# Substitutions in a minibinder against the UPF0235 protein GXY28_01880

The starting design was a helical minibinder of 92 residues, set against the strands and adjoining loops of its target, the bacterial UPF0235 protein GXY28_01880.

Target sequence: MWIRPEGDGTLLVCRIHPNARKDSIDGPRQDALSIHLNAPAVEGKANKALVQLLAKKMRIAKSKIAIRTGEKGKTKVLAVSGLAPREVAESLGLSLPPSRRDTPAE

Starting design: SPEREEARRILRAFRELASFIREAAKKKGVSEKDTENIVEMLRIIMRNYAEDGREESFRFGLNVMLYALKYDLGFDEKELEKFREMFLAVLQ

Here is the predicted structure of the unmutated complex.
């Protein structure tokens, strides 16, 4: 699952596609959040662009977003401090995945 | 100490898992750079488990690793199942 809570914040599993014509947050694909970046596949530049894009979309400081693992690869785990999964999903224009604990009203 | 023994056990498990990834990736013609990026992800996950012992976070790490092995390195289902087996054995 591409999104889960961690403390008062959120973990995201992201699949990064650098060298795109424009930045886009494509939505979940195959249990990872697919993101295209108009940034080269040069270490550091794609990561900086990723953090800037997400921070802008979430309207939070870049310091609230950290790459927990996958810094040098296409699959990355990002930590967002201070925003719950619902808040993150809403700010990105995405729907949360269903969970067993989210029982529909009947 | 029990904590030092556990850390050594996890380090040994990391080395076995990393060796498996490297050998499988080499057979598939995956670059050493792409392979070592994934091994670095494993190292961080295993280190975090050695520090906090949190099973839920470790199982989440497995899901991240299986995704990366499949889509970044092209591992097939047999290789993924073997990795899952070895990774979860750490919880034993």
């Amino acid at each position: 699952m591409w999104i889960r809570p961690e403390g008062d914040g959120t973990l995201l599993v992201c699949r990064i596609h650098p060298n795109a014509r424009k930045d886009s947050i494509d939505g979940p694909r195959q249990d990872a959040l697919s993101i295209h970046l108009n940034a080269p596949a040069v270490e550091g530049k794609a990561n900086k662009a990723l953090v800037q894009l997400l921070a802008k979309k979430m309207r939070i400081a870049k310091s609230k977003i950290a790459i927990r693992t996958g810094e040098k690869g296409k699959t990355k785990v990002l930590a967002v401090s201070g925003l719950a999964p619902r808040e993150v999903a809403e700010s990105l224009g995405l729907s949360l995945p269903p969970s067993r604990r989210d029982t529909p009203a009947e | 100490s029990p904590e030092r023994e556990e850390a050594r056990r996890i380090l040994r498990a990391f080395r076995e898992l990393a060796s498996f990834i490297r050998e499988a990736a080499k057979k598939k013609g995956v670059s050493e750079k792409d392979t070592e990026n994934i091994v670095e992800m494993l190292r961080i996950i295993m280190r975090n488990y050695a520090e906090d012992g949190r099973e839920e976070s470790f199982r989440f790490g497995l899901n991240v690793m299986l995704y990366a092995l499949k889509y970044d390195l092209g591992f097939d289902e047999k290789e993924l199942e073997k990795f899952r087996e070895m990774f979860l054995a750490v919880l034993q």

Binder helix 2 lay along the target from Thr69 to Thr75. Helix 3 covered a hydrophobic patch formed by target Leu11, Val13 and Val77, with flanking salt bridges to target Arg4 and Arg15.

All structures and binding outcomes described here were computed, and none was measured. Each step was made from, and compared with, the best design so far, termed the reference, which changed only when predicted binding improved.

## Step 1: Glu56Asp

Binder Glu56, on helix 3, formed a salt bridge with target Arg4. Shortening it to aspartate appeared neutral for predicted binding. The bridge persisted, suggesting that either acid could reach the arginine.

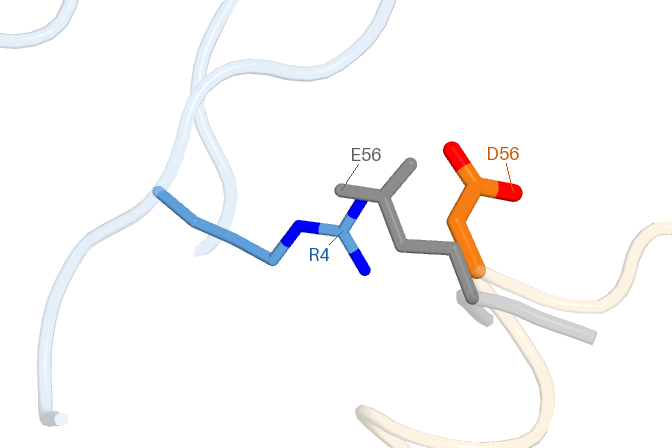
Glu56Asp beside target Arg4, with the old side chain gray, the new one orange and target residues blue. The close-ups each come from a single predicted structure, whose polar contacts are dashed; some don't hold up in repeat predictions, and the text doesn't count them.

## Step 2: Phe60Leu

Binder Phe60, on helix 3, rested against target Arg4, Leu11 and Val13. With leucine, predicted affinity declined steeply from the reference. No reliable binding arrangement emerged, perhaps because leucine could not cover the patch as the broad ring had.

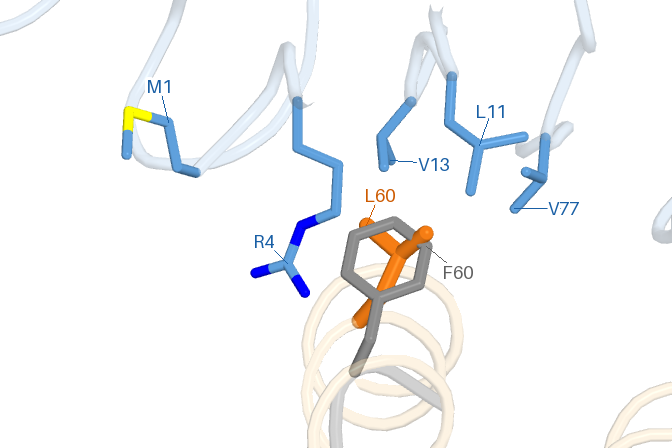
Phe60Leu among target Arg4, Leu11, Val13 and Val77.

## Step 3: Asp72Lys

Binder Asp72, on helix 3, formed a salt bridge with target Arg15 and a hydrogen bond with target Thr75. After substitution by lysine, modelled binding moved sharply downward. The binder could not be placed with confidence, plausibly because a positive charge now faced the arginine.

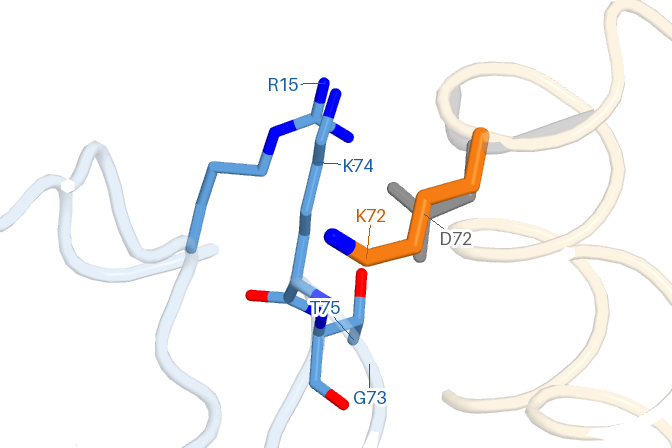
Asp72Lys, overlaid on the reference pose, near target Arg15 and Thr75.

## Step 4: Tyr67Trp

Binder Tyr67, on helix 3, nestled among target Arg15, Gln30, Ala32 and Thr75. In the prediction, tryptophan appeared to compromise binding severely. The complex was left uncertain; the double ring may have been too large for this site.

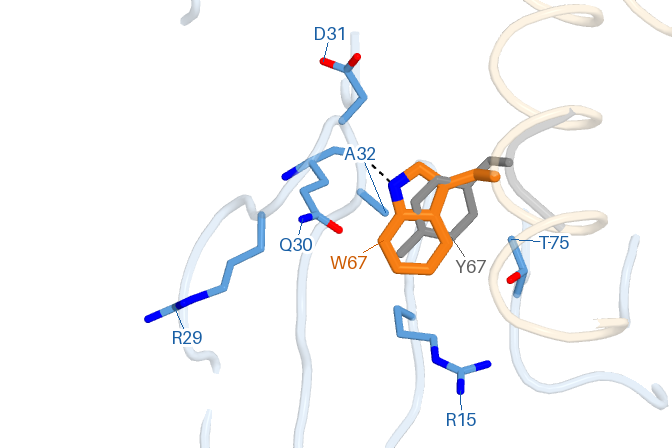
Tyr67Trp among target Arg15, Gln30, Ala32 and Thr75.

## Step 5: Asn48Ile

Binder Asn48, on helix 2, had no consistent contact with the target. Isoleucine brought an improvement in predicted affinity and was carried forward. It lay against target Arg68, and binder Phe60 additionally reached target Val77. The branched hydrocarbon probably suited the aliphatic stem of the arginine.

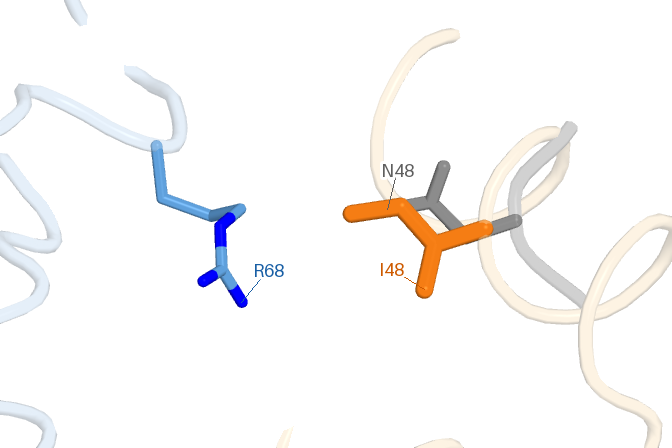
Asn48Ile beside target Arg68.

## Step 6: Tyr67Phe

This substitution removed the hydroxyl from binder Tyr67, which touched target Arg15, Gln30, Ala32 and Thr75. Computed binding fell far below the reference. Phenylalanine nevertheless kept the same neighbours. Elsewhere, binder Tyr71 lost its packing against target Gln30, binder Val64 reached target Val13, and binder Asp72 gained a hydrogen bond to the backbone of target Thr75. These shifts did not readily explain so large a decline.

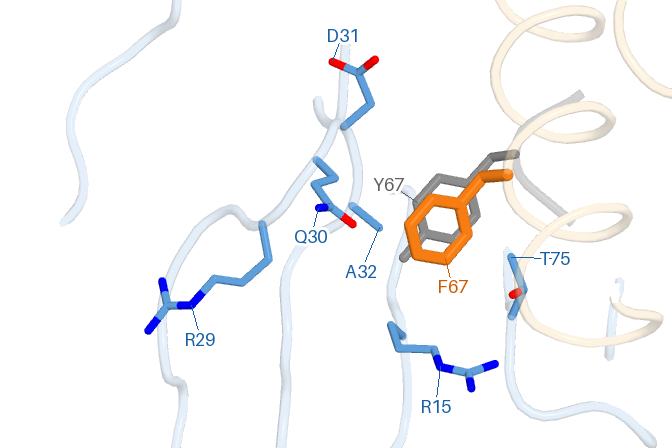
Tyr67Phe with target Arg15, Gln30, Ala32 and Thr75.

## Step 7: Met41Leu

Binder Met41, on helix 2, leaned on target Thr75. Leucine appeared to weaken predicted binding greatly. No dependable pose was found, suggesting that the site needed methionine's long, flexible, unbranched chain.

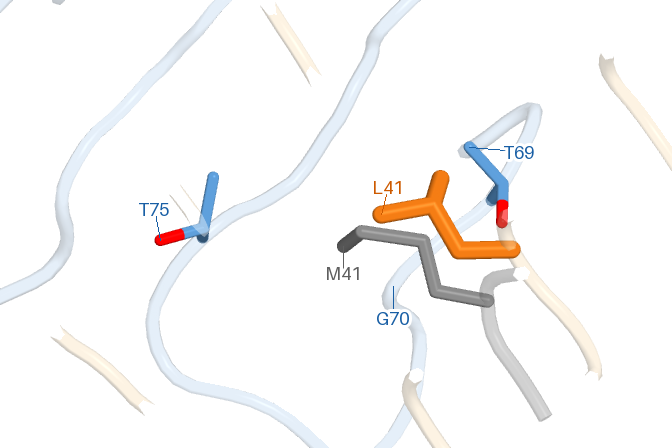
Met41Leu near target Thr69, Gly70 and Thr75.

## Step 8: Tyr71Met

Binder Tyr71, on helix 3, lay against and hydrogen-bonded to target Gln30, while its backbone bonded to target Arg15. With methionine, predicted affinity showed no real departure from the reference. Packing against target Gln30 remained, although both hydrogen bonds were lost and binder Phe60 left target Val77. Those bonds therefore seemed dispensable.

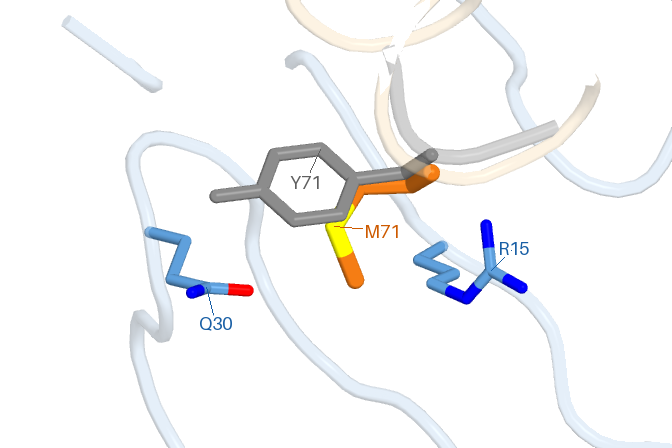
Tyr71Met beside target Arg15 and Gln30.

## Step 9: Val64Phe

Binder Val64, midway along helix 3, met target Val77. With phenylalanine, modelled binding dropped steeply. The variant had no well-defined placement, and the likeliest cause was a bulky ring crowding closely apposed surfaces.

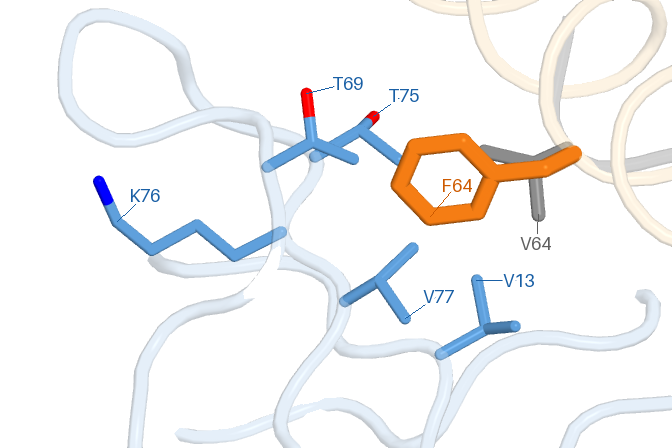
Val64Phe, overlaid on the reference pose, near target Val13, Thr75 and Val77.

## Step 10: Ile48Leu and Asp72Glu

Binder Ile48 contacted target Arg68, and binder Asp72 engaged target Arg15 and Thr75. Together, leucine and glutamate appeared neutral in the prediction. Leu48 made no lasting contact. Glu72 lost the salt bridge but rested on target Lys74, bonded to the backbones of target Lys74 and Thr75, and kept the existing threonine hydrogen bond. These gains may have offset the losses.

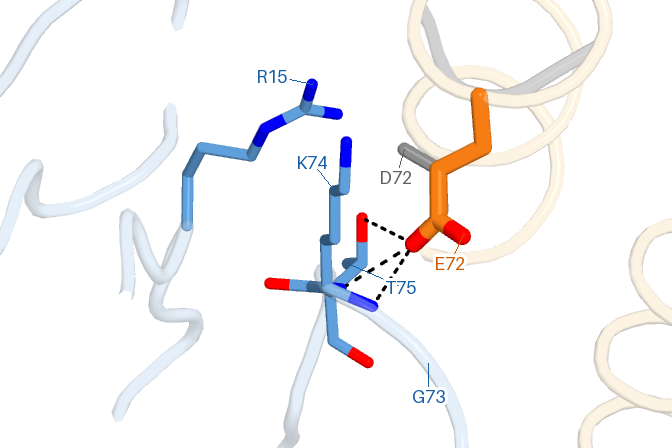
Asp72Glu near target Arg15, Lys74 and Thr75.

## Step 11: Glu56Ala and Asp72Glu

Binder Glu56 and Asp72 formed salt bridges with target Arg4 and Arg15, respectively. With alanine and glutamate in their places, predicted affinity stayed level with the reference. Ala56 only grazed target Arg4, Glu72 again engaged target Lys74 and Thr75, and binder Phe60 lost target Val77. Neither bridge seemed essential, at least with glutamate's alternative bonds available.

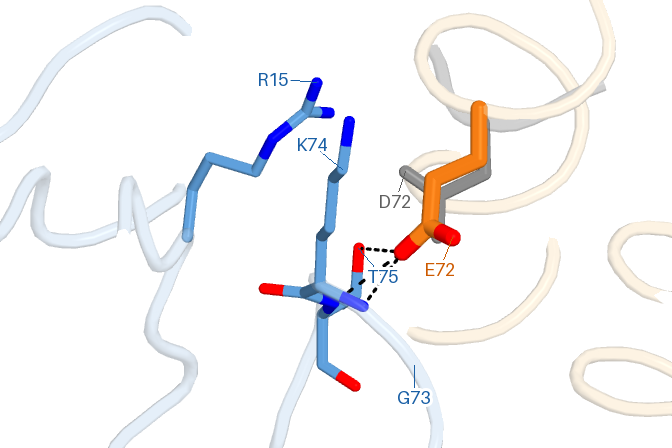
Asp72Glu with target Arg15, Gly73, Lys74 and Thr75.

## Step 12: Asn37Tyr and Met41Phe

On helix 2, binder Asn37 touched target Lys72 and hydrogen-bonded to its backbone, while binder Met41 met target Thr75. With aromatic rings at both positions, computed binding moved far downward. No trustworthy complex resulted. Crowding against the target loop was plausible, but neither substitution could be blamed individually.

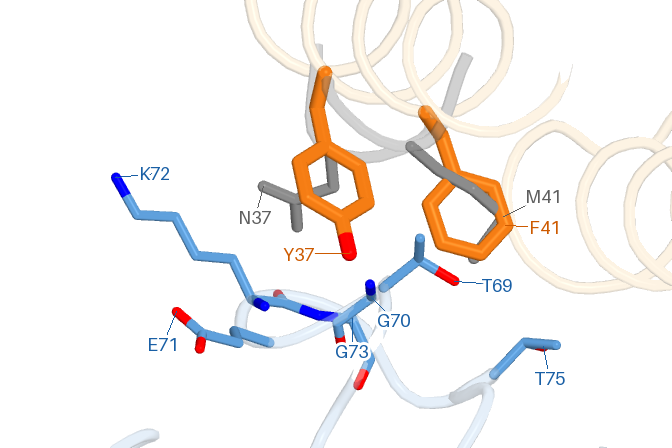
Asn37Tyr and Met41Phe near target Thr69, Gly70, Lys72 and Thr75.

## Step 13: Ser57Leu

Binder Ser57, on helix 3, made only marginal contact with target Arg4. Leucine appeared to boost predicted binding and joined Ile48 in the reference. It merely brushed target Arg4, Glu6 and Leu11, and binder Phe60 lost target Val77. The contacts thus explained little, although leucine's greater helical propensity might have helped.

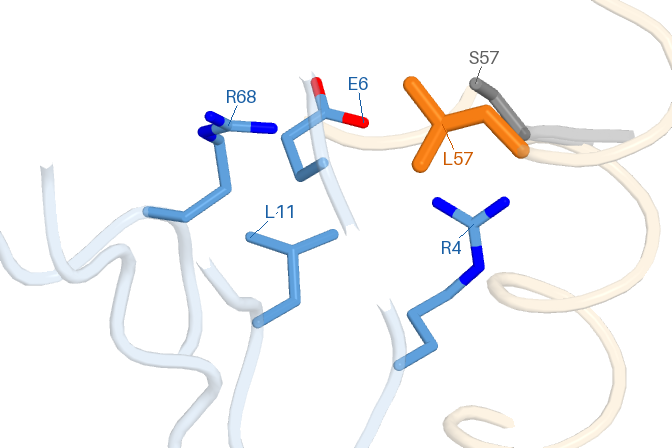
Ser57Leu near target Arg4, Glu6 and Leu11.

## Step 14: Tyr71Gln

In this reference, binder Tyr71 simply lay against target Gln30. Glutamine left predicted affinity essentially unchanged. It hydrogen-bonded to that same residue, with which binder Tyr67 lost contact. As with methionine, the result suggested that position 71 needed no ring.

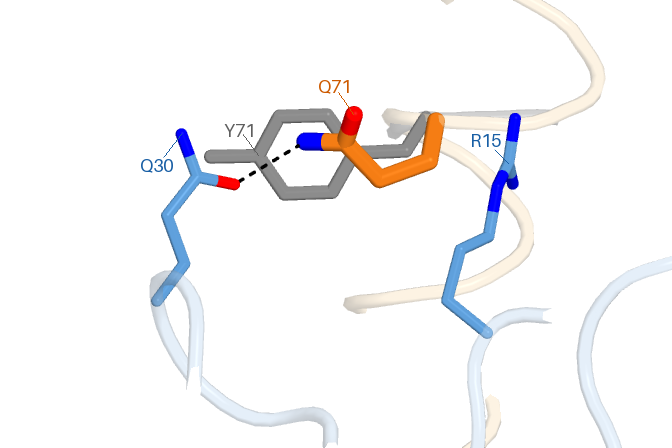
Tyr71Gln beside target Arg15 and Gln30.

## Step 15: Asn63His and Gly74Asn

Neither binder Asn63, on helix 3, nor binder Gly74, in a loop, touched the target consistently. After both substitutions, modelled binding moved neither up nor down. His63 met target Met1 and Asp31 and bonded to their backbones, whereas Asn74 found no regular partner. Binder Arg54 also approached target Arg68, and their repulsion may have cancelled any benefit.

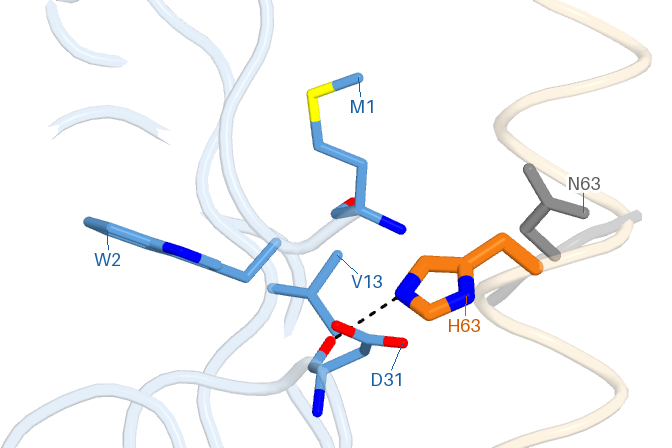
Asn63His near target Met1 and Asp31.

## Step 16: Tyr67Asn

A small amide replaced the ring of binder Tyr67 amid target Arg15, Gln30, Ala32 and Thr75. Predicted affinity showed a large decline from the reference. Asn67 hydrogen-bonded to target Arg15 but lost the ring's packing. Helix 3 gained other contacts, yet on helix 2, Asn37 lost its backbone bond to target Lys72, and binder Met41 and Ile48 parted from target Thr75 and Arg68. Tyrosine may therefore have helped to seat both helices.

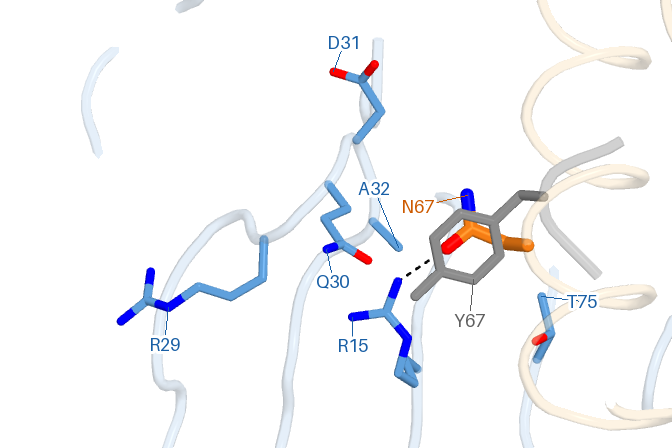
Tyr67Asn among target Arg15, Gln30, Ala32 and Thr75.

## Step 17: Gly61Leu and Phe87Met

Binder Gly61, on helix 3, and Phe87, on helix 4, both lacked persistent target contacts. The paired substitutions appeared to strengthen predicted binding and were retained. Leu61 settled against target Val77 and binder Val64 reached target Val13, while Met87 stayed out of regular contact. Fuller coverage of the hydrophobic patch was a plausible explanation, although neither substitution was tested alone.

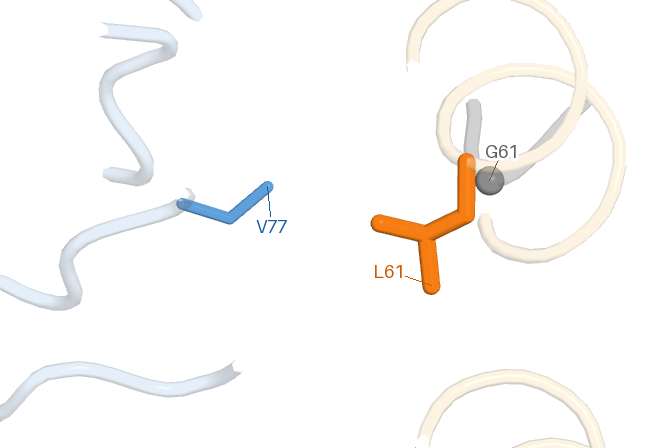
Gly61Leu beside target Val77.

## The design carrying Asn48Ile, Ser57Leu, Gly61Leu and Phe87Met

This design was the best overall, with a confidently modelled interface and far better predicted binding than the start.

Final design: SPEREEARRILRAFRELASFIREAAKKKGVSEKDTENIVEMLRIIMRIYAEDGREELFRFLLNVMLYALKYDLGFDEKELEKFREMMLAVLQ

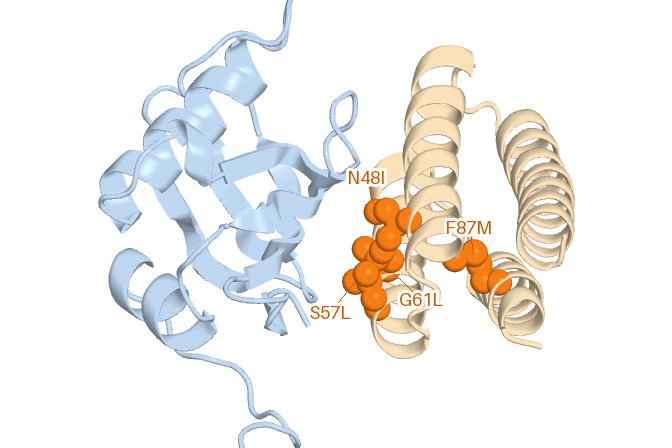
The final complex, with the target pale blue, the binder pale orange and side chains differing from the start as orange spheres.

## What the target required of a binder

The predictions favored a closely fitted hydrophobic face on helix 3. Binder Phe60 covered target Leu11 and Val13, compact Val64 met target Val13 and Val77, and Tyr67 sat among target Arg15, Gln30, Ala32 and Thr75. On helix 2, they favored flexible Met41 near target Thr75, alongside Asn37, which was never varied alone. Gains came with aliphatic side chains around this core: isoleucine at binder position 48, leucine at 57 and, in combination with Met87, leucine at 61.

The polar margins were more permissive. Binder position 71 accepted methionine or glutamine, position 56 accepted aspartate, and paired substitutions tolerated alanine at 56 and glutamate at 72. Additional hydrogen bonds did not reliably help. The predictions argued against a positive charge at binder position 72, a smaller side chain at 60, a bulky ring at 64, leucine at 41, aromatic rings at 37 and 41 together, and every tested replacement of Tyr67, even phenylalanine.